A surface that mixes oily and aromatic side chains with charged loops poses a chemical problem: a binder must cover the nonpolar parts without leaving polar groups stripped of water and unpaired. Here that surface belongs to a DUF3630 family protein from Leptospira gomenensis, and the binder is a nanobody. Every structure and binding verdict below comes from computation, not measurement.

Target: MQKYSWYRNEKGIYLCLSEYDSYDSFDEALDLIYKLLNCSFTEPIDAGYMKISDFNYEEEKLTLVFHEDLGCSIFGSFTQEETLKKIASLLPELKET

Starting nanobody: QVQLQESGGGLVQAGGSLRLSCAASGSIFSFPRMDWDRQAPGKQRELVATITGRGRITYADSVKGRFTISRDNAKNTVYLQMNSLKPEDTAVYYCNAREFLDFFEDKDYWGQGTQVTVSS

Computed backbone of the complex, before any changes:
């Protein structure tokens, strides 16, 4: 099983974090990304069926999302695909720590 | 542009079976959620079955044990296997795909519907 998968729509690209697939796992996903990328998050906005928090990585804003149909994912625009691929390449290394 | 096309409806005797298909075109990715709904004459539209991209399945109580939803990602198609059909299953059956666009907007796609008629 892959540690991540991709979802795309007309708004952009979601890097779905396969191991973080519930509302309760949002804080775990946030901690993973903080440790991975050393970035700060905005105070999460919680709408019940979804939860979001923005962060900056390499001067680009990205968003950590939980949605009940997607699980936890990192959202970016189409111009941010290379940045998202960079983040995805780091995920297996954090599994070891 | 995403388009959904239902097929497989028709006339069947009570106790019979039908298999509905819903083929999605205009997307190379699976949808995060696909539903089958139905609407009988004079009644409100009712959710029949749901399947998510992660494989979570739910059924309306009235069809549980008789209907099976499934999907074939290679064909971008969702199916509804309907067994032990009853006259009360008579309705237009609609396929729905739901797409999470962003934090404030989901988008629904609906097919045209396929008639299922179950005679007593």
């Amino acid at each position: 099983m892959q540690k991540y998968s991709w979802y795309r729509n007309e708004k952009g690209i979601y890097l779905c974090l396969s191991e973080y697939d519930s509302y309760d796992s949002f804080d775990e996903a946030l901690d993973l990304i903080y440790k991975l990328l050393n970035c700060s998050f905005t105070e999460p906005i919680d709408a019940g069926y979804m939860k979001i928090s923005d962060f900056n990585y390499e001067e680009e804003k990205l968003t950590l999302v939980f949605h009940e149909d997607l699980g936890c994912s990192i959202f970016g625009s189409f111009t941010q695909e290379e940045t998202l691929k960079k983040i995805a390449s780091l995920l297996p290394e954090l599994k070891e720590t | 542009q995403v388009q959904l096309q239902e097929s497989g409806g028709g006339l069947v005797q009570a106790g019979g079976s039908l298999r509905l298909s819903c083929a999605a075109s205009g997307s190379i990715f699976s949808f995060p959620r696909m539903d089958w709904d139905r609407q009988a004459p004079g009644k409100q539209r009712e959710l029949v079955a749901t399947i998510t991209g992660r494989g979570r399945i739910t059924y309306a109580d009235s069809v549980k044990g008789r209907f099976t939803i499934s999907r074939d990602n290679a064909k971008n198609t969702v199916y509804l296997q309907m067994n032990s059909l009853k006259p009360e299953d008579t309705a237009v059956y609609y396929c729905n795909a739901r797409e999470f666009l962003d934090f404030f907007e989901d988008k629904d796609y609906w097919g045209q519907g396929t008639q299922v008629t179950v005679s007593s």

Numbering runs sequentially along each chain, without an antibody scheme. Each candidate makes changes to the working design, the best nanobody so far. At first this is the starting sequence, which the model cannot place reliably on the target.

Problem: How do F to Y at position 103 and D to L at position 106 affect binding?

Solution: The candidate is predicted to bind more weakly than the working design. These CDR3 changes add a hydroxyl and remove a charge, but neither version docks convincingly, so contacts offer no explanation.

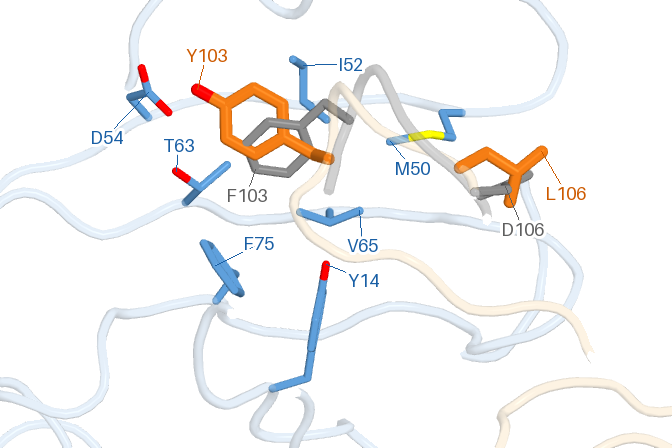
Binder changes F to Y at 103 and D to L at 106 near target Y14, M50 and I52, with old side chains gray, new ones orange and target residues blue. The close-ups each come from a single predicted structure, whose polar contacts are dashed; the text goes by what most predictions agree on, which may be fewer bonds.

Problem: Can a candidate with L to A at position 101 and F to I at position 103 out-bind the working design?

Solution: No, it is predicted to fall short. Both changes shrink nonpolar CDR3 side chains, and its placement stays uncertain.

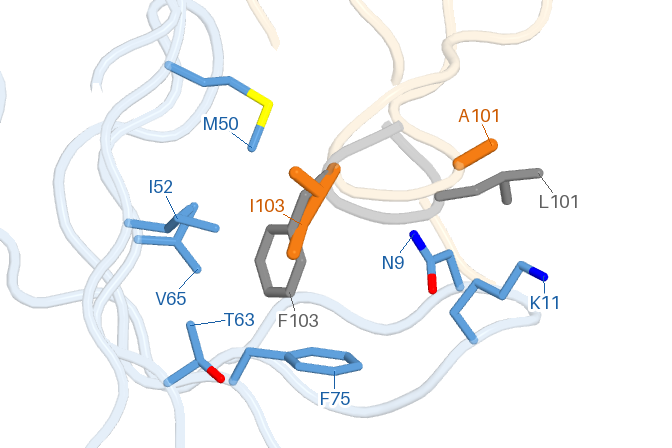
L to A at 101 and F to I at 103, near target N9, K11 and M50.

Problem: Do F to S at position 29 and F to A at position 100 disrupt association?

Solution: Yes, predicted association weakens. CDR1 and CDR3 each lose an aromatic ring, with no dependable structure to show which matters.

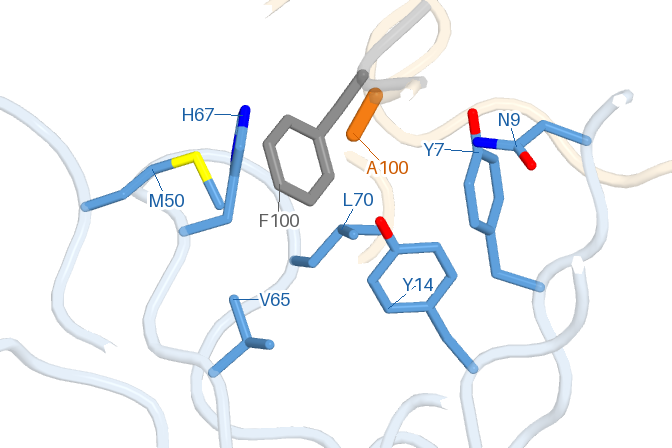
F to A at 100, near target Y14, M50 and H67.

Problem: Briefly, what do R to L at position 33 and F to W at position 103 do to binding?

Solution: They impair it in the prediction. Removing a CDR1 charge while enlarging a CDR3 ring leaves the docking unresolved.

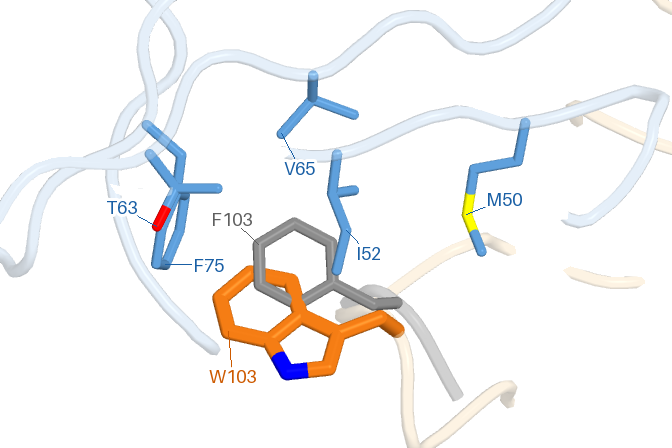
F to W at 103, near target M50, I52 and F75.

Problem: Following G to A at position 53, how does the candidate compare?

Solution: It is predicted to bind comparably. The alanine, in CDR2, grazes target D69, but the added methyl brings no clear benefit and is not kept.

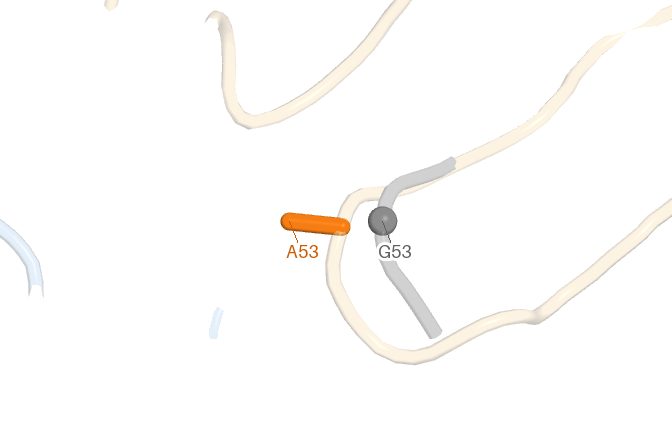
G to A at 53, with no target residue near enough to draw.

Problem: How does a candidate with L to W at position 101 and D to H at position 102 bind?

Solution: More weakly, the model predicts. CDR3 gains rings and loses an acid, without finding a reliable seat on the target.

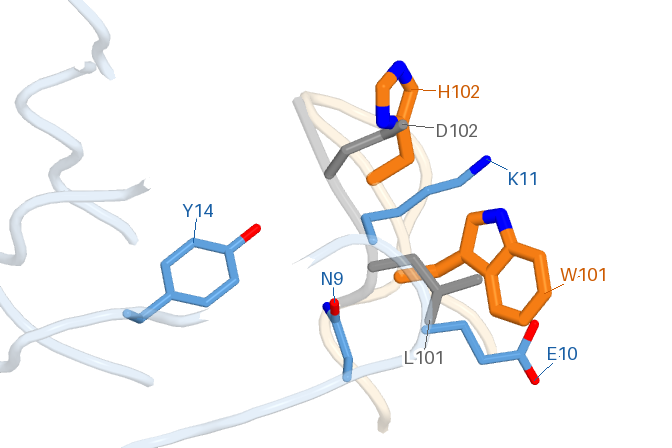
L to W at 101 and D to H at 102, near target N9, E10 and K11.

Problem: Can a candidate with R to T at position 54 and F to L at position 100 out-bind the working design?

Solution: Yes, by a large predicted margin, and both changes carry forward. A well-defined complex now appears. In CDR2, T54 rests against target L70. In CDR3, L100 nestles against target Y14, M50 and H67 and makes a backbone hydrogen bond to target N9. Leucine may fit where a rigid ring cannot, and threonine may suit a nonpolar neighbor better than arginine, but their contributions cannot be separated.

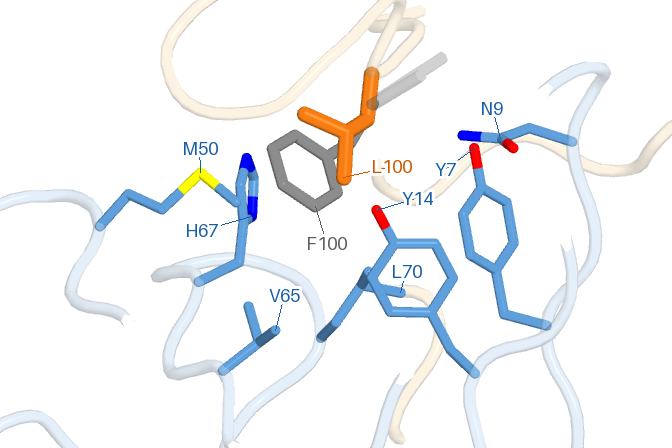
F to L at 100, near target N9, Y14, M50 and H67.

Problem: Do F to D at position 29 and F to L at position 104 disrupt association?

Solution: Yes, severely in the prediction, and the defined docking is lost. In the working design, F29 lies along target R8, N9 and E10. F104 covers target I45, A47, M50 and I52, with a backbone hydrogen bond to target Y49. An acid beside target E10 or reduced coverage of that oily patch could be responsible.

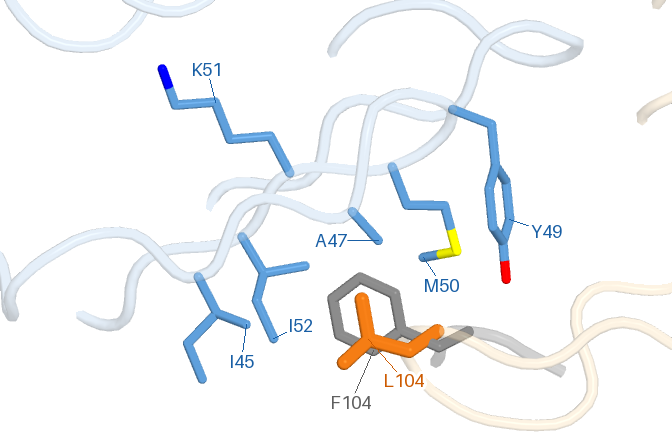
F to L at 104, near target I45, A47, M50 and I52.

Problem: Briefly, what do R to S at position 33 and T to F at position 52 do to binding?

Solution: They are predicted to impair it. Both positions touch target D69 before and after, and S33 even adds a hydrogen bond to it. Losing a positive charge beside this acid, or bringing up a bulky CDR2 ring, may outweigh that bond.

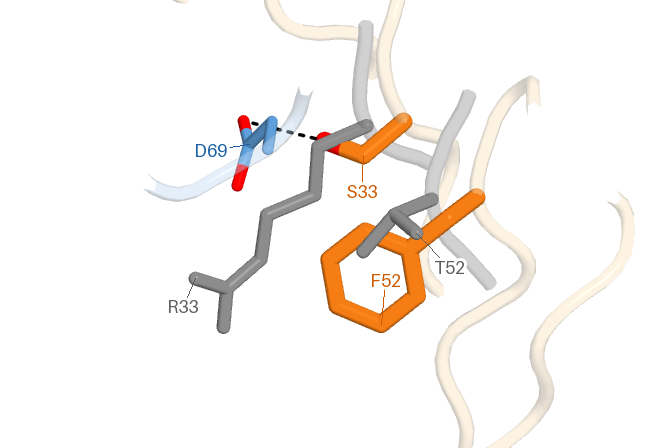
R to S at 33 and T to F at 52, near target D69.

Problem: Following F to L at position 103 and F to E at position 104, how does the candidate compare?

Solution: Its predicted binding is far worse, with no reliable placement. F103 normally sits against target Y14, M50, I52, T63, V65 and F75, a largely nonpolar surface adjoining the patch under F104. Leucine probably covers less of it, while glutamate would put a charge against oily side chains.

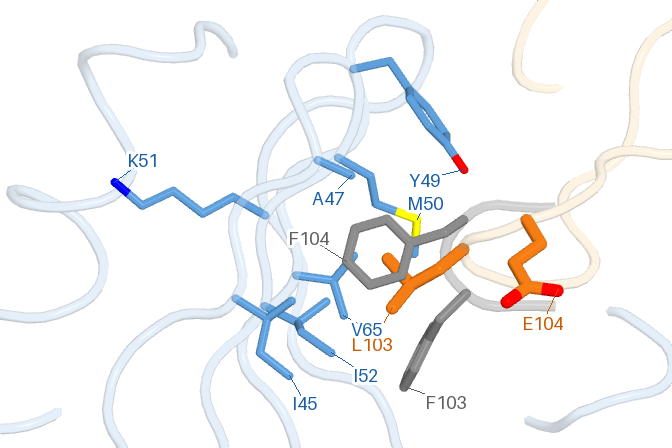
F to L at 103 and F to E at 104, near target M50, I52 and V65.

Problem: How does a candidate with R to K at position 33 and F to I at position 104 bind?

Solution: Far more weakly, by prediction, and it no longer docks convincingly. The changes preserve charge and nonpolar character, so shape may matter, either arginine's against target D69 or the flat ring's against target I45 and I52.

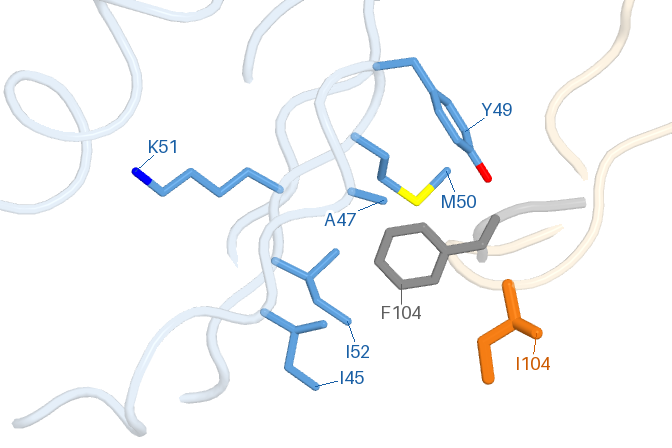
F to I at 104, near target I45, M50 and I52.

Problem: Can a candidate with R to D at position 33 and L to F at position 101 out-bind the working design?

Solution: No, it is predicted to fall far short, and its position becomes uncertain. L101 only skims target N9 and K11, so there is little contact to lose, though a ring might crowd the loop. Aspartate replacing R33 could well repel target D69.

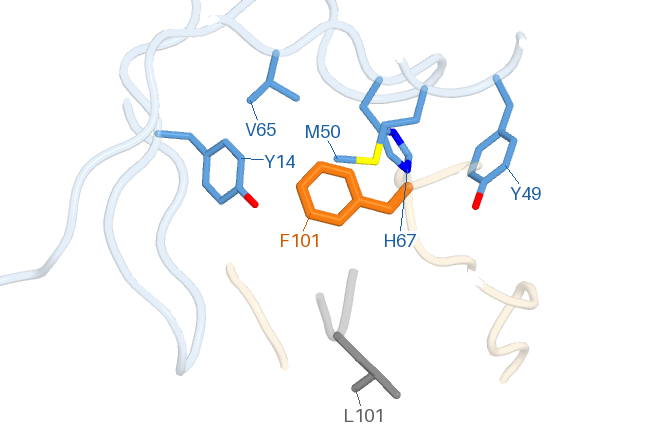
L to F at 101, overlaid on the earlier design's pose near target Y14, M50 and H67.

Problem: Do G to A at position 53 and E to Q at position 99 disrupt association?

Solution: No, predicted association improves, and both changes are kept. G53's backbone-to-backbone hydrogen bond with target D69 gives way to A53's light contact with target D69 and L70. In CDR3, E99 has no consistent partner, whereas Q99 brushes target E10. Removing an acid near another acid may help. The alanine alone makes little difference earlier, but that comparison uses a different background and cannot settle the credit.

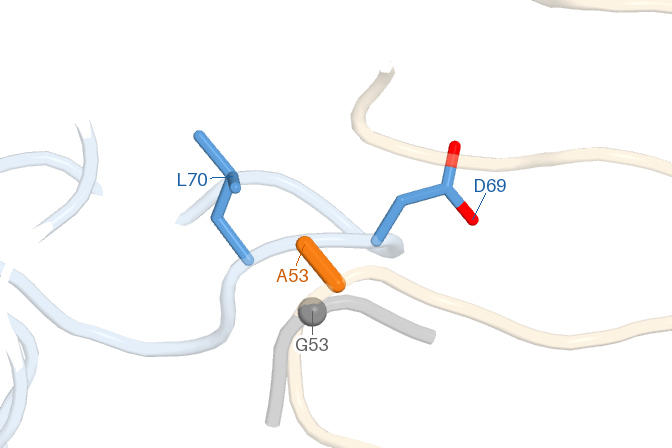
G to A at 53, near target D69 and L70.

Problem: Briefly, what do R to D at position 33 and D to Q at position 106 do to binding?

Solution: They greatly impair it in the model, which can no longer place the nanobody. D106 hydrogen-bonds to target H67 but lies near the like charge of target D69. Glutamine could ease that repulsion while disturbing the bond, and aspartate at 33 again risks repelling target D69.

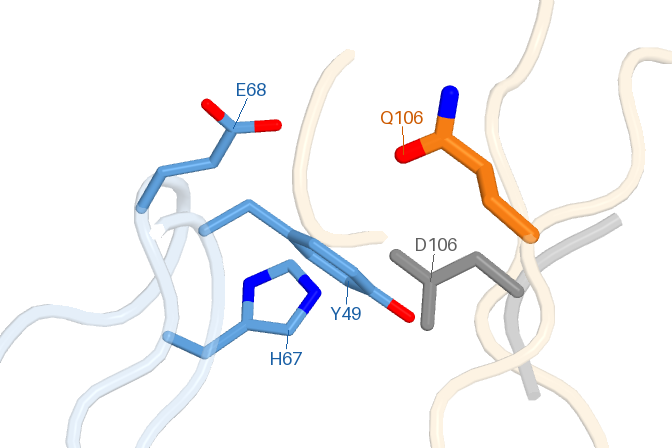
D to Q at 106, overlaid on the earlier design's pose near target Y49, H67 and E68.

Problem: Following S to R at position 30, how does the candidate compare?

Solution: It is predicted to bind better and becomes the working design. In CDR1, S30's backbone hydrogen bond to target Y7 is replaced by R30 lying against that residue, a contact suited to arginine's long chain and flat tip. Elsewhere, A53 gains the backbone bond with target D69, and D106 is no longer close to that acid, although binder R98 loses its salt bridge to it. The benefit may therefore be partly indirect.

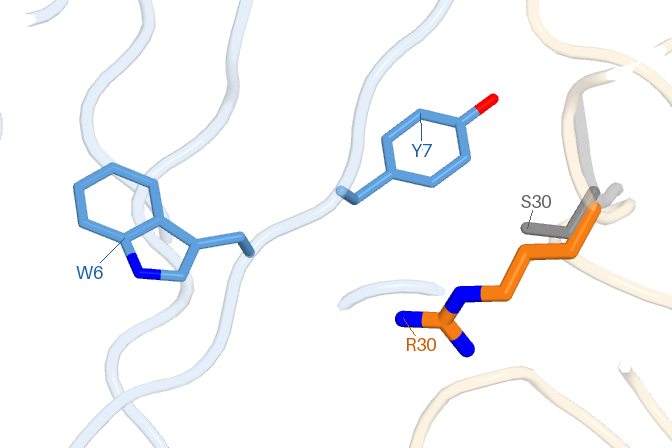
S to R at 30, near target W6 and Y7.

Problem: How does a candidate with D to Y at position 102 and D to E at position 106 bind?

Solution: Its predicted binding is weaker. Y102 keeps the contact with target K11 and reaches target F75, while E106 retains hydrogen bonds to target Y49 and H67. New contacts form with target Y7, D21 and D69. However, F29 leaves target E10, R30 leaves target Y7, and R98 loses its salt bridge to target E68, which may cost more.

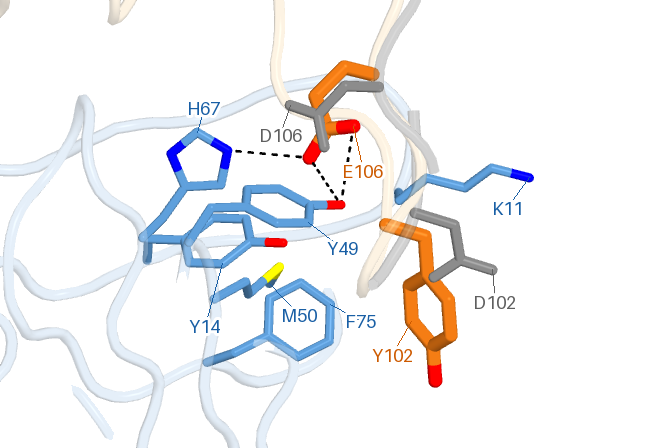
D to Y at 102 and D to E at 106, near target K11, Y49, H67 and F75.

Problem: Can a candidate with only D to E at position 106 out-bind the working design?

Solution: No, it falls far short in the prediction. E106 keeps the bond to target H67, loses that to target Y49 and approaches the negative target D69. The same F29, R30 and R98 contacts vanish, despite new ones with target Y7 and N9. The longer acid apparently shifts the interface, and the previous candidate's Y102 may partly compensate.

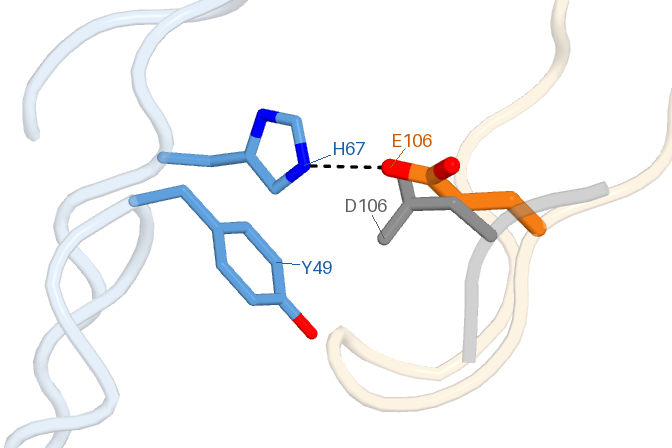
D to E at 106, near target Y49 and H67.

Problem: Do L to S at position 100 and F to V at position 103 disrupt association?

Solution: Yes, predicted association drops sharply and no dependable complex remains. L100 and F103 both cover target Y14 and M50, and these smaller replacements probably leave that surface underfilled.

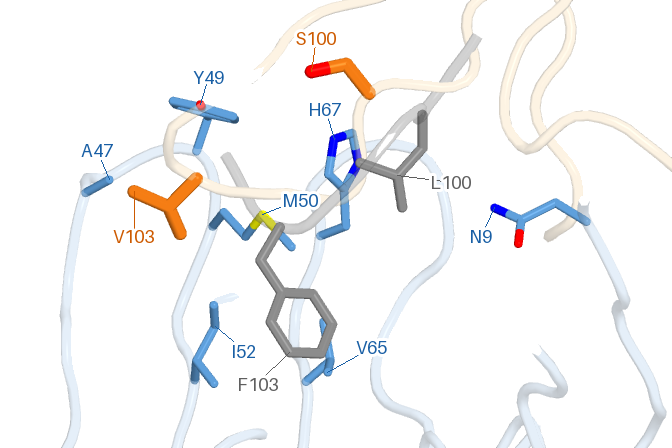
L to S at 100 and F to V at 103, near target M50, I52 and V65.

The best design overall carries R30, A53, T54, Q99 and L100, and is predicted to bind far better than the start.

Final nanobody: QVQLQESGGGLVQAGGSLRLSCAASGSIFRFPRMDWDRQAPGKQRELVATITATGRITYADSVKGRFTISRDNAKNTVYLQMNSLKPEDTAVYYCNARQLLDFFEDKDYWGQGTQVTVSS

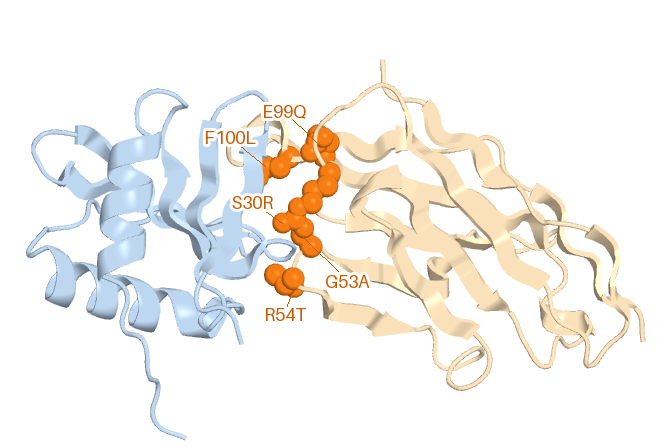
The final complex, with target pale blue, binder pale orange and side chains that differ from the start as orange spheres.

The predictions favor a nonpolar CDR3 core over the target's strands around M50: leucine at binder position 100 and phenylalanines at 103 and 104. These positions are only ever changed alongside others, so their individual roles remain inferences. At the rim, the models favor F29 along target R8 to E10, arginine at 30 against target Y7, small residues at 52 to 54 beside target D69 and L70, and neutral Q99 near target E10. Binder R33 and R98 face the acidic target D69 and E68, while a short aspartate at 106 bonds to target Y49 and H67. The predictions argue against shrinking or charging the core, placing acids near target D69, and lengthening the side chain at 106.